Researcher: The target is 5'-deoxynucleotidase from Nitrososphaeria, possibly just one domain of it.
Target sequence: MGRKKKTDLTPFFQHVLRLKHVKRAGWISRAQIGNPESVADHSYSVCAISMALSDILGLNTERVMKMAILHDLPESIVGDFVPGEVTKKKKRAEENNAIETILRSIPPCIRSDYKGIWLEYLLNKTDIARLVHTVDKLEMALQARQYVSEGYPKHLLAQFLDFPKKYMMNYKHEIISQIQNALKPRRPK
Starting binder, a 66-residue minibinder: DDDDDDEFLEKLAELLEEAGKTGDKKAFKELRKFAKKDPFMDNLIKDLDDDMLKEIFKQMEKNNGN

In silico complex, binder last:
């Protein structure tokens, strides 16, 4: 059945644009940063860092980038949850409902591909998914370090600066060294 | 309960792995039956045909692409 005239990408575009206005809640509530980055800013950084690491690691970088872009897109509807605000089950349920709504405007053949990428992300059993999850945490630590360098109180940001080594266990020493070096306080202000 | 949610996703991954290894329609039916226990996961998975689910399994099988 030819239902192409019912496909309207405008809702998807609107969700993408809405993400630019969703503030990262943790910076406000726990670090007292009044005008923090948006979730869109965060998602761009996750995508860019994941792209570079994926290319170094020889992963499917196209799929990595799609996953990184999609991973926080549900926050255009549900907002950014502060850690511990809701149970994991509740968060997953809300985000799954949101991604279903967002992808409803995407043509079916592409929609199924994006839903597959979302399922892969949720299961977190592939190198691609592990990388995006790892970079999501790494980006938060790097952003916190950036805020400290800009003069925001380090004691409020300390909880975000810790990046557990368990996230790097499956990577080559060279990649681990690059990540560790990026997290070092090289130019204290 | 967060422990129950972790167990749900782990079981789902196991069923996907079994279905992908065997290619058996019965295994895919078991996967889909299990997914129905969570209405949102059911909605996600019912739009993925068996070939798409196999594609995710192939990525899992590559074992960290060191």
């Amino acid at each position: 059945m030819g239902r192409k005239k019912k496909t309207d990408l405008t809702p998807f575009f609107q969700h993408v644009l809405r993400l630019k206005h969703v503030k990262r809640a943790g910076w406000i509530s726990r670090a007292q940063i009044g005008n923090p980055e948006s979730v869109a800013d965060h998602s761009y950084s996750v995508c860019a860092i994941s792209m570079a690491l994926s290319d170094i690691l020889g992963l499917n970088t196209e799929r990595v980038m799609k996953m990184a872009i999609l991973h926080d897109l549900p926050e255009s509807i549900v907002g950014d949850f502060v850690p511990g605000e809701v149970t994991k089950k509740k968060k997953r349920a809300e985000e799954n409902n949101a991604i279903e709504t967002i992808l409803r405007s995407i043509p079916p053949c592409i929609r199924s591909d994006y839903k597959g990428i979302w399922l892969e992300y949720l299961l977190n059993k592939t190198d691609i998914a592990r990388l995006v999850h790892t970079v999501d945490k790494l980006e938060m630590a790097l952003q916190a370090r950036q805020y400290v360098s800009e003069g925001y109180p380090k004691h409020l940001l300390a909880q975000f600066l810790d990046f557990p080594k368990k996230y790097m266990m499956n990577y080559k020493h060279e990649i681990i060294s690059q990540i560790q070096n990026a997290l070092k306080p090289r130019r204290p202000k | 309960d967060d422990d129950d949610d972790d167990e749900f996703l782990e079981k789902l991954a196991e069923l996907l792995e079994e279905a992908g290894k065997t290619g058996d329609k019965k295994a895919f039916k078991e996967l889909r039956k299990f997914a129905k226990k969570d209405p949102f996961m059911d909605n996600l998975i019912k739009d993925l045909d068996d070939d798409m689910l196999k594609e995710i399994f192939k990525q899992m099988e590559k074992n960290n692409g060191n």
Each change in binding is a prediction, not a measurement, and the structures are computed too. The first swap is F8K, on helix 1 of the binder. How does it rank against the starting design?

Modeller: It ranks lower, with weaker predicted binding, so the starting design stays the incumbent. F8 has no steady contact with the target in the starting model. K8 does come close to something, but it is the target's K89, another positive charge. Repulsion between the two is a likely reason for the loss. Binder residue L44 also lets go of target K115, and D47 loses its backbone H-bond to S112.

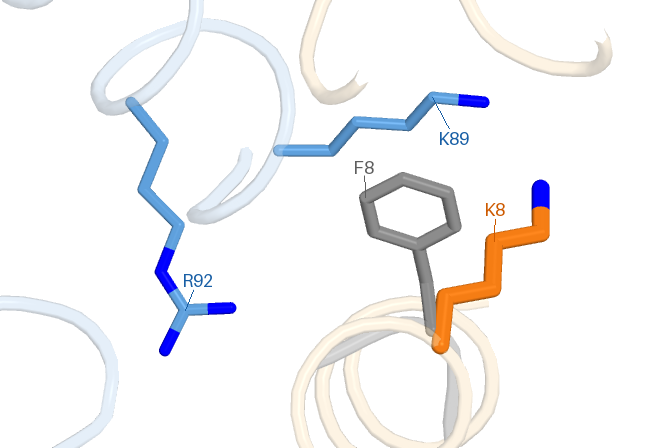
F8K in close-up, with the old side chain in gray, the new one in orange and target residues K89 and R92 in blue. Each close-up shows one of several predicted models, with close polar atoms joined by dashes; the description keeps to bonds found in a majority of the models.

Researcher: Next is D38H, in the loop before helix 3. What does trading an acid for a histidine do there?

Modeller: It is predicted to be neutral, and the incumbent stays. Neither D38 nor H38 makes a steady contact with the target in these models, which fits the flat result. The only change nearby is small: binder I45 now rests against target L119.

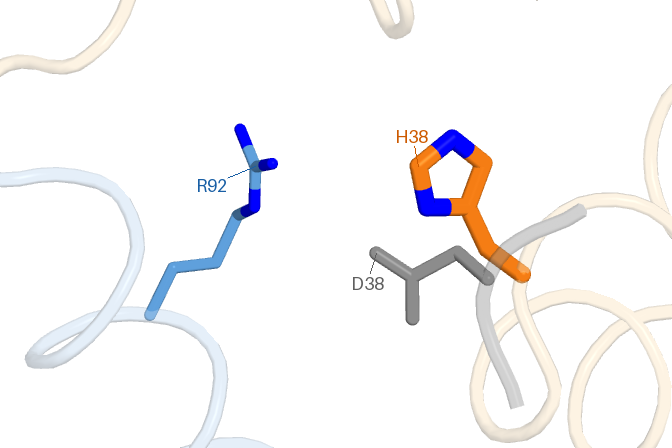
D38H in close-up, with target residue R92.

Researcher: Then M52F, on helix 4. Does a bulky aromatic ring help or hurt?

Modeller: Predicted affinity decreases, and the swap is dropped. M52 sits against target S112. F52 still does, and reaches D113 as well, so the loss doesn't come from missing contact at this position. A rigid ring may simply fit less well than a flexible methionine beside these small, polar residues. Elsewhere, N43 gains an H-bond to target E100, while D47 no longer packs against K115.

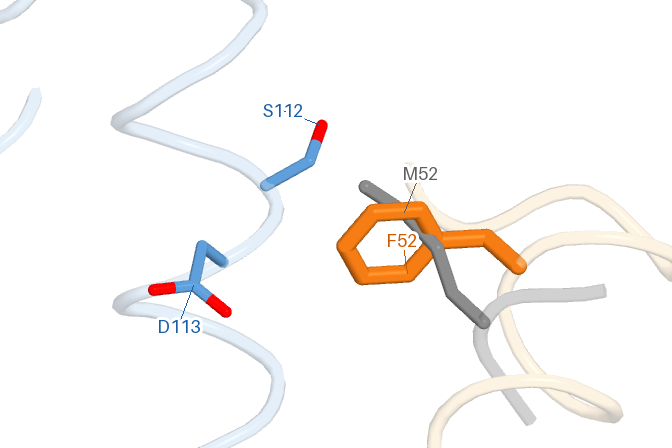
M52F in close-up, with target residues S112 and D113.

Researcher: Now a pair, L9E + L48M. L9 is on helix 1 and L48 in the loop leading into helix 4. What happens to the ranking?

Modeller: It falls a long way: the pair is predicted to be strongly deleterious, and neither swap is kept. E9 forms a salt bridge with target R92, which looks attractive alone. But D5 loses its own salt bridge with R92, and D2 lets go of K88, so the new charge may only replace attractions already present. M48 gives up S112 and touches L119, while keeping K115 and G116. The two swaps come together, so the blame can't be divided.

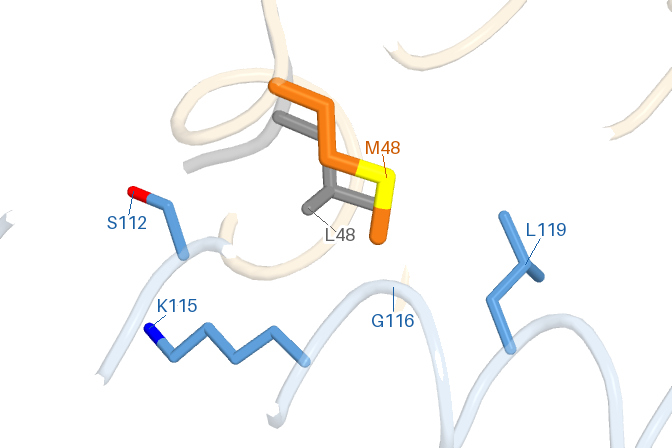
L48M in close-up, with target residues S112, K115, G116 and L119.

Researcher: F40E, on helix 3, replaces an aromatic ring with an acid. Where does it land?

Modeller: It ranks higher than the incumbent and takes its place, so E40 is carried forward. F40 packs against target N96; E40 keeps that contact and adds A93. A negative, polar side chain probably suits this stretch better than a greasy ring, with asparagine underneath and positive R92 close by. On helix 1, F8 now packs on R92 and D5 on K88. D47 loses its packing on K115.

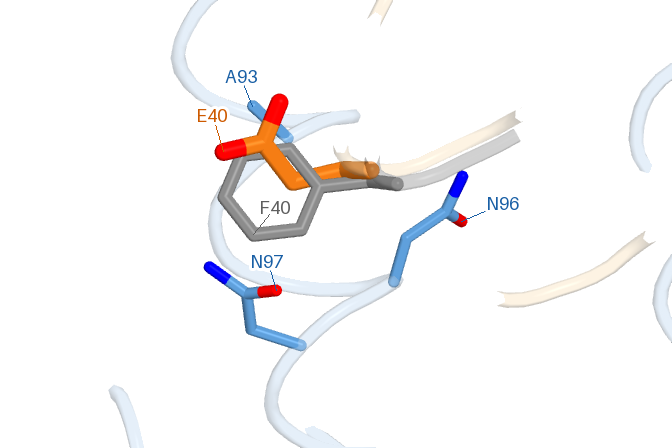
F40E in close-up, with target residues A93, N96 and N97.

Researcher: With E40 in place, try Q59W on helix 4. Does the larger surface pay off?

Modeller: No real change: predicted binding is about as strong as before, and Q59 stays. Q59 packs only on target R63, whereas W59 spreads over N60, R63, T126 and I128. The contacts don't explain why so much added surface brings no predicted gain.

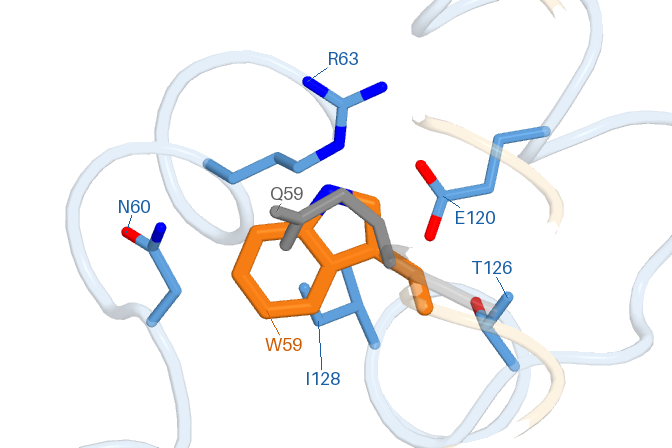
Q59W in close-up, the old binder laid onto the new pose, with target residues N60, R63, E120, T126 and I128.

Researcher: Two swaps on helix 1 next, D2T + F8Q. How do they fare?

Modeller: Together they give weaker predicted binding, and both are dropped. In the incumbent, the D2 side chain H-bonds to the backbone of target K88 and packs on that lysine, while F8 packs on R92. T2 and Q8 make no steady contact at all. Losing both an acid beside a lysine and a broad ring over an arginine plausibly accounts for the drop, though the pair doesn't show which matters more.

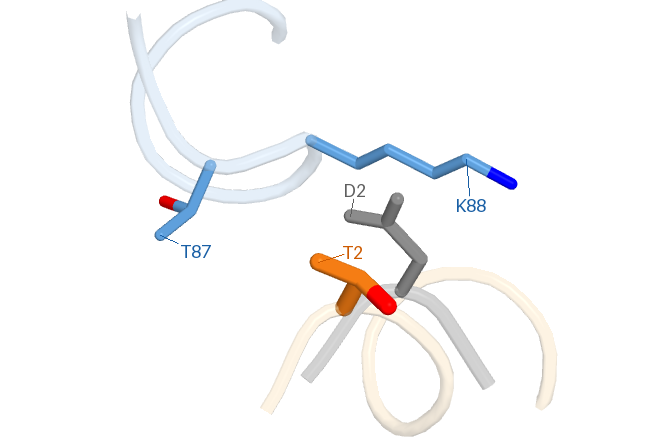
D2T in close-up, with target residues T87 and K88.

Researcher: Another pair, both on helix 3: M41R + N43D. What is the verdict?

Modeller: Strongly deleterious, by prediction, so M41 and N43 remain. M41 packs on target R92 and L119. R41 instead brings a second positive charge close to R92, and that repulsion is a likely contributor. D43, like N43, makes only faint contact with E100. F8 loses R92, D5 loses K88, and D38 loses a salt bridge with R92 that the incumbent has. D6 gains one with the same arginine.

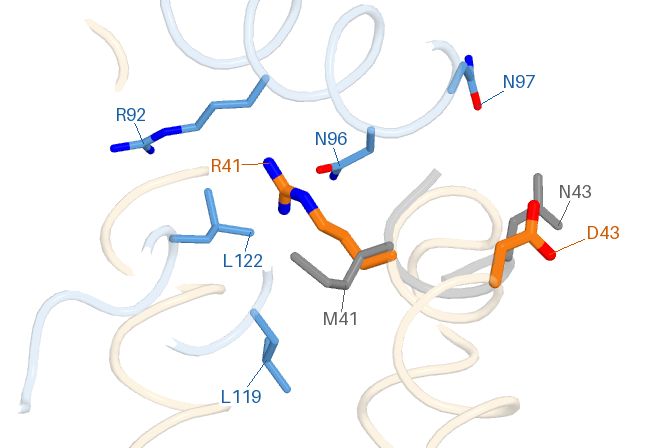
M41R and N43D in close-up, with target residues R92, N96, N97, L119 and L122.

Researcher: E10R reverses a charge on helix 1. What does that do?

Modeller: Surprisingly little: it is predicted to be neutral, and E10 stays. The salt bridge between E10 and target K125 disappears, and R10 finds no steady partner. Other contacts may make up for it, since D6 gains a salt bridge with R92 and L9 packs on L122. D2 also changes how it holds K88, through its backbone rather than its side chain, while D5 leaves K89.

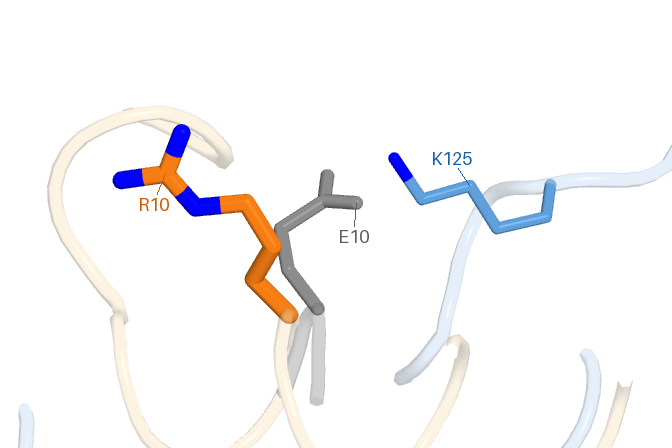
E10R in close-up, with target residue K125.

Researcher: M41L + L48K touches helix 3 and the loop before helix 4. Does this round rank higher or lower?

Modeller: Much lower, with a large predicted loss, and the incumbent holds. L41 only grazes R92 and N96, where M41 packs on R92 and L119. K48 gains an H-bond to target S112 but places its positive charge against K115, which is probably unfavorable. F8 also loses R92, and I56 loses L119. Neither swap is tested alone here.

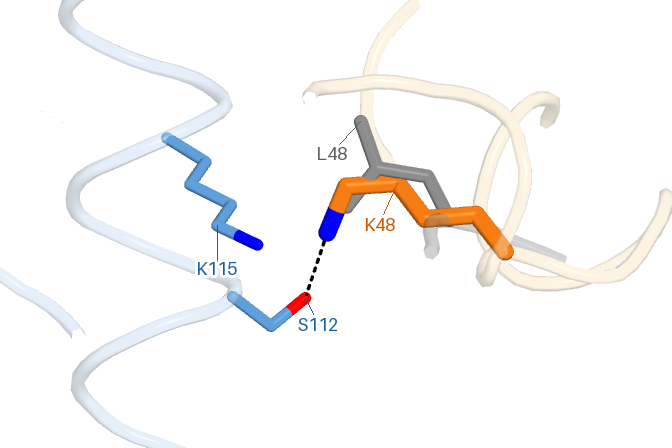
L48K in close-up, with target residues S112 and K115.

Researcher: Next, D38G + Q59D, one swap in a loop and one on helix 4. How does the pair do?

Modeller: Predicted affinity decreases sharply, so both are rejected. D38 now matters more than it did in the starting model, because in the incumbent it forms a salt bridge with target R92. Glycine has no side chain to do that. D59 leaves R63 and ends up close to D113, another negative charge. Either change could hurt, and the round doesn't separate them.

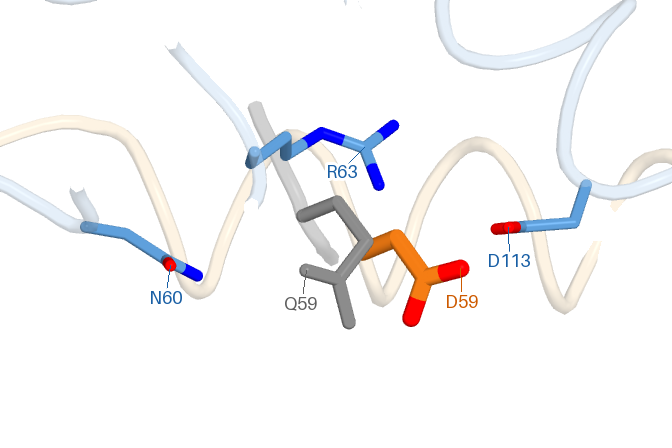
Q59D in close-up, with target residues N60, R63 and D113.

Researcher: L44E + N63R pairs helix 3 with helix 4. What comes out?

Modeller: A predicted loss, and neither goes forward. L44 packs on target K115, W118 and L119; E44 keeps K115 and L119 but gives up the tryptophan. N63 packs on T126, while R63 shifts to D127 and sits close to R130, a like charge. Swapping a greasy side chain for a charged one beside W118 is one plausible cost, the arginine pair another.

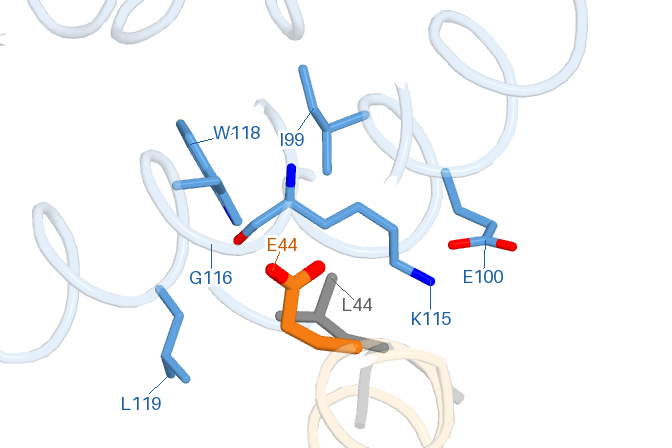
L44E in close-up, with target residues I99, E100, K115, G116, W118 and L119.

Researcher: I56P puts a proline in helix 4. Does the binder tolerate it?

Modeller: By prediction, yes: the design ranks level with the incumbent, which stays. Proline usually disfavors the middle of a helix, so a loss would be no surprise. I56 packs on target G116 and L119, while P56 touches only E120, and both D5 and F8 lose contacts on helix 1. Nothing in these contacts explains the even result.

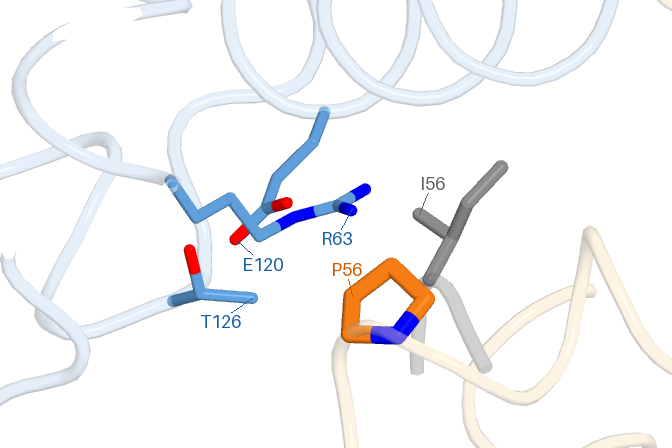
I56P in close-up, the old binder laid onto the new pose, with target residues R63, E120 and T126.

Researcher: A13F + D47E enlarges a helix 1 residue and lengthens an acid in the loop after helix 3. Where does it rank?

Modeller: Higher. The pair is predicted to be beneficial, and both swaps join the incumbent. A13 touches only target K125; F13 also reaches L123, giving that leucine a greasy partner. E47 keeps the salt bridge with K115 and adds one with R104, though it remains close to E100, a like charge. L44 moves from K115 and W118 to N96 and E100. The credit belongs to the pair, since neither swap is tried alone.

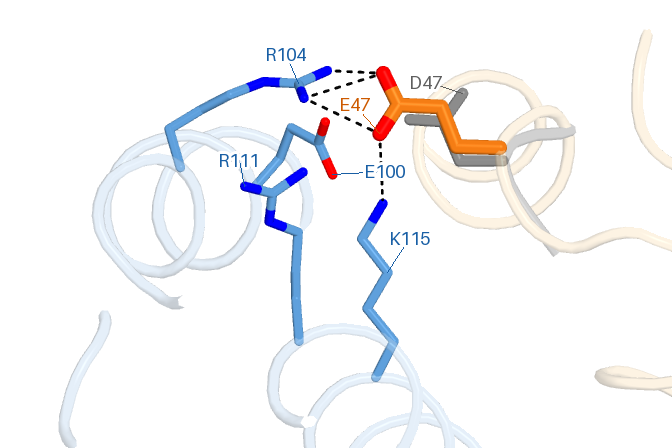
D47E in close-up, with target residues E100, R104, R111 and K115.

Researcher: Back to position 40, now with E40R. What does reversing the charge do?

Modeller: Predicted binding is far weaker, and E40 stays. E40 packs on target A93 and N97; R40 keeps only A93. Its positive charge also enters a neighborhood that already holds K89 and R92, a likely reason for the loss. L44 returns to K115 and L119 but leaves N96 and E100.

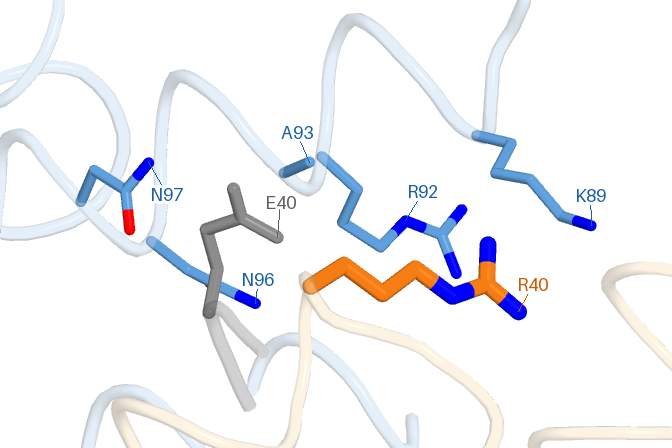
E40R in close-up, with target residues K89, R92, A93, N96 and N97.

Researcher: N63S, on helix 4, trims a polar residue. Does it matter?

Modeller: It does: the design ranks higher, and S63 is carried forward. N63 packs on target I128. S63 keeps that contact, adds T126 and forms an H-bond to E120. A small hydroxyl side chain seems to suit this spot. The predicted gain comes despite two losses elsewhere, E47's salt bridge with R104 and N64's H-bond to R130.

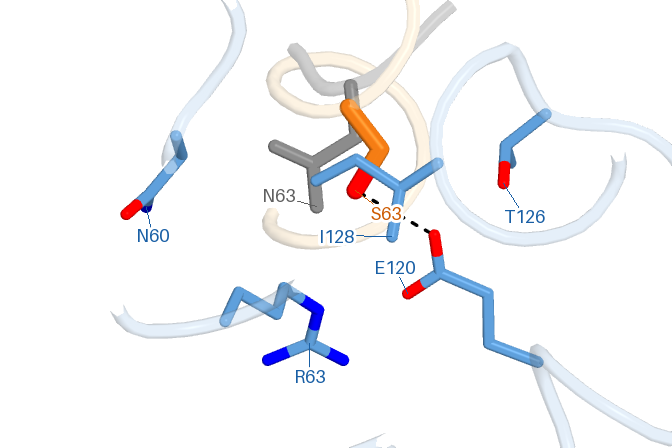
N63S in close-up, with target residues N60, R63, E120, T126 and I128.

Researcher: And L48I, in the loop before helix 4. Is such a mild swap noticed?

Modeller: Yes, as a predicted loss, so L48 stays. I48 gives up target S112 but gains G116 and L119, so it has no shortage of contact. The cost may lie in shape, as isoleucine branches closer to the backbone. Across the interface, L9 and F13 both lose L123, and L44 leaves N96 for K115 and W118.

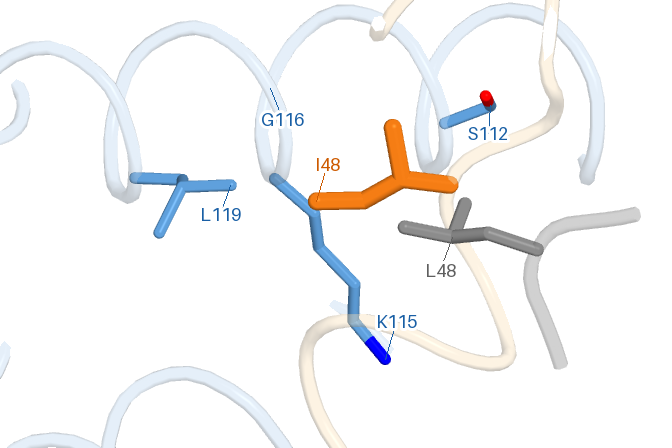
L48I in close-up, with target residues S112, K115, G116 and L119.

Researcher: Which design finishes on top, then?

Modeller: The one carrying F40E, A13F, D47E and N63S. It ranks far higher than the starting design in predicted binding.
Final binder sequence: DDDDDDEFLEKLFELLEEAGKTGDKKAFKELRKFAKKDPEMDNLIKELDDDMLKEIFKQMEKSNGN

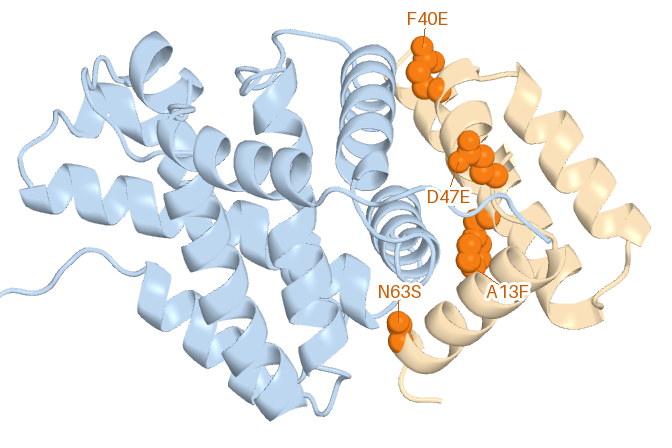
The whole final complex, with the target in pale blue, the binder in pale orange and the side chains that differ from the start as orange spheres.

Researcher: So what does this target want from a binder?

Modeller: The predictions favor an acidic, partly greasy helix 1. D2, D5, D6 and E10 face the target's K88, K89, R92 and K125, though E10 can be reversed at no predicted cost. L9, L12 and F13 supply greasy contact around L123. Position 8 favors phenylalanine over lysine, and probably over glutamine, which is tried only alongside D2T.

On helix 3, position 40 wants glutamate: phenylalanine ranks lower and arginine much lower. M41 and L44 look worth keeping, but their replacements fail only in pairs. In the loops, an acid at 47 pairs with K115, and D38 can reach R92. L48 is the clearest greasy anchor, since isoleucine loses on its own; methionine and lysine lose in company.

On helix 4, methionine beats phenylalanine at 52, and a small serine suits 63. Positions 56 and 59 are more forgiving, at least to I56P and Q59W.

Above all, be wary of adding positive charge near K89, R92 or K115, and don't assume that more contact means stronger predicted binding: M52F, Q59W and L48I all say otherwise.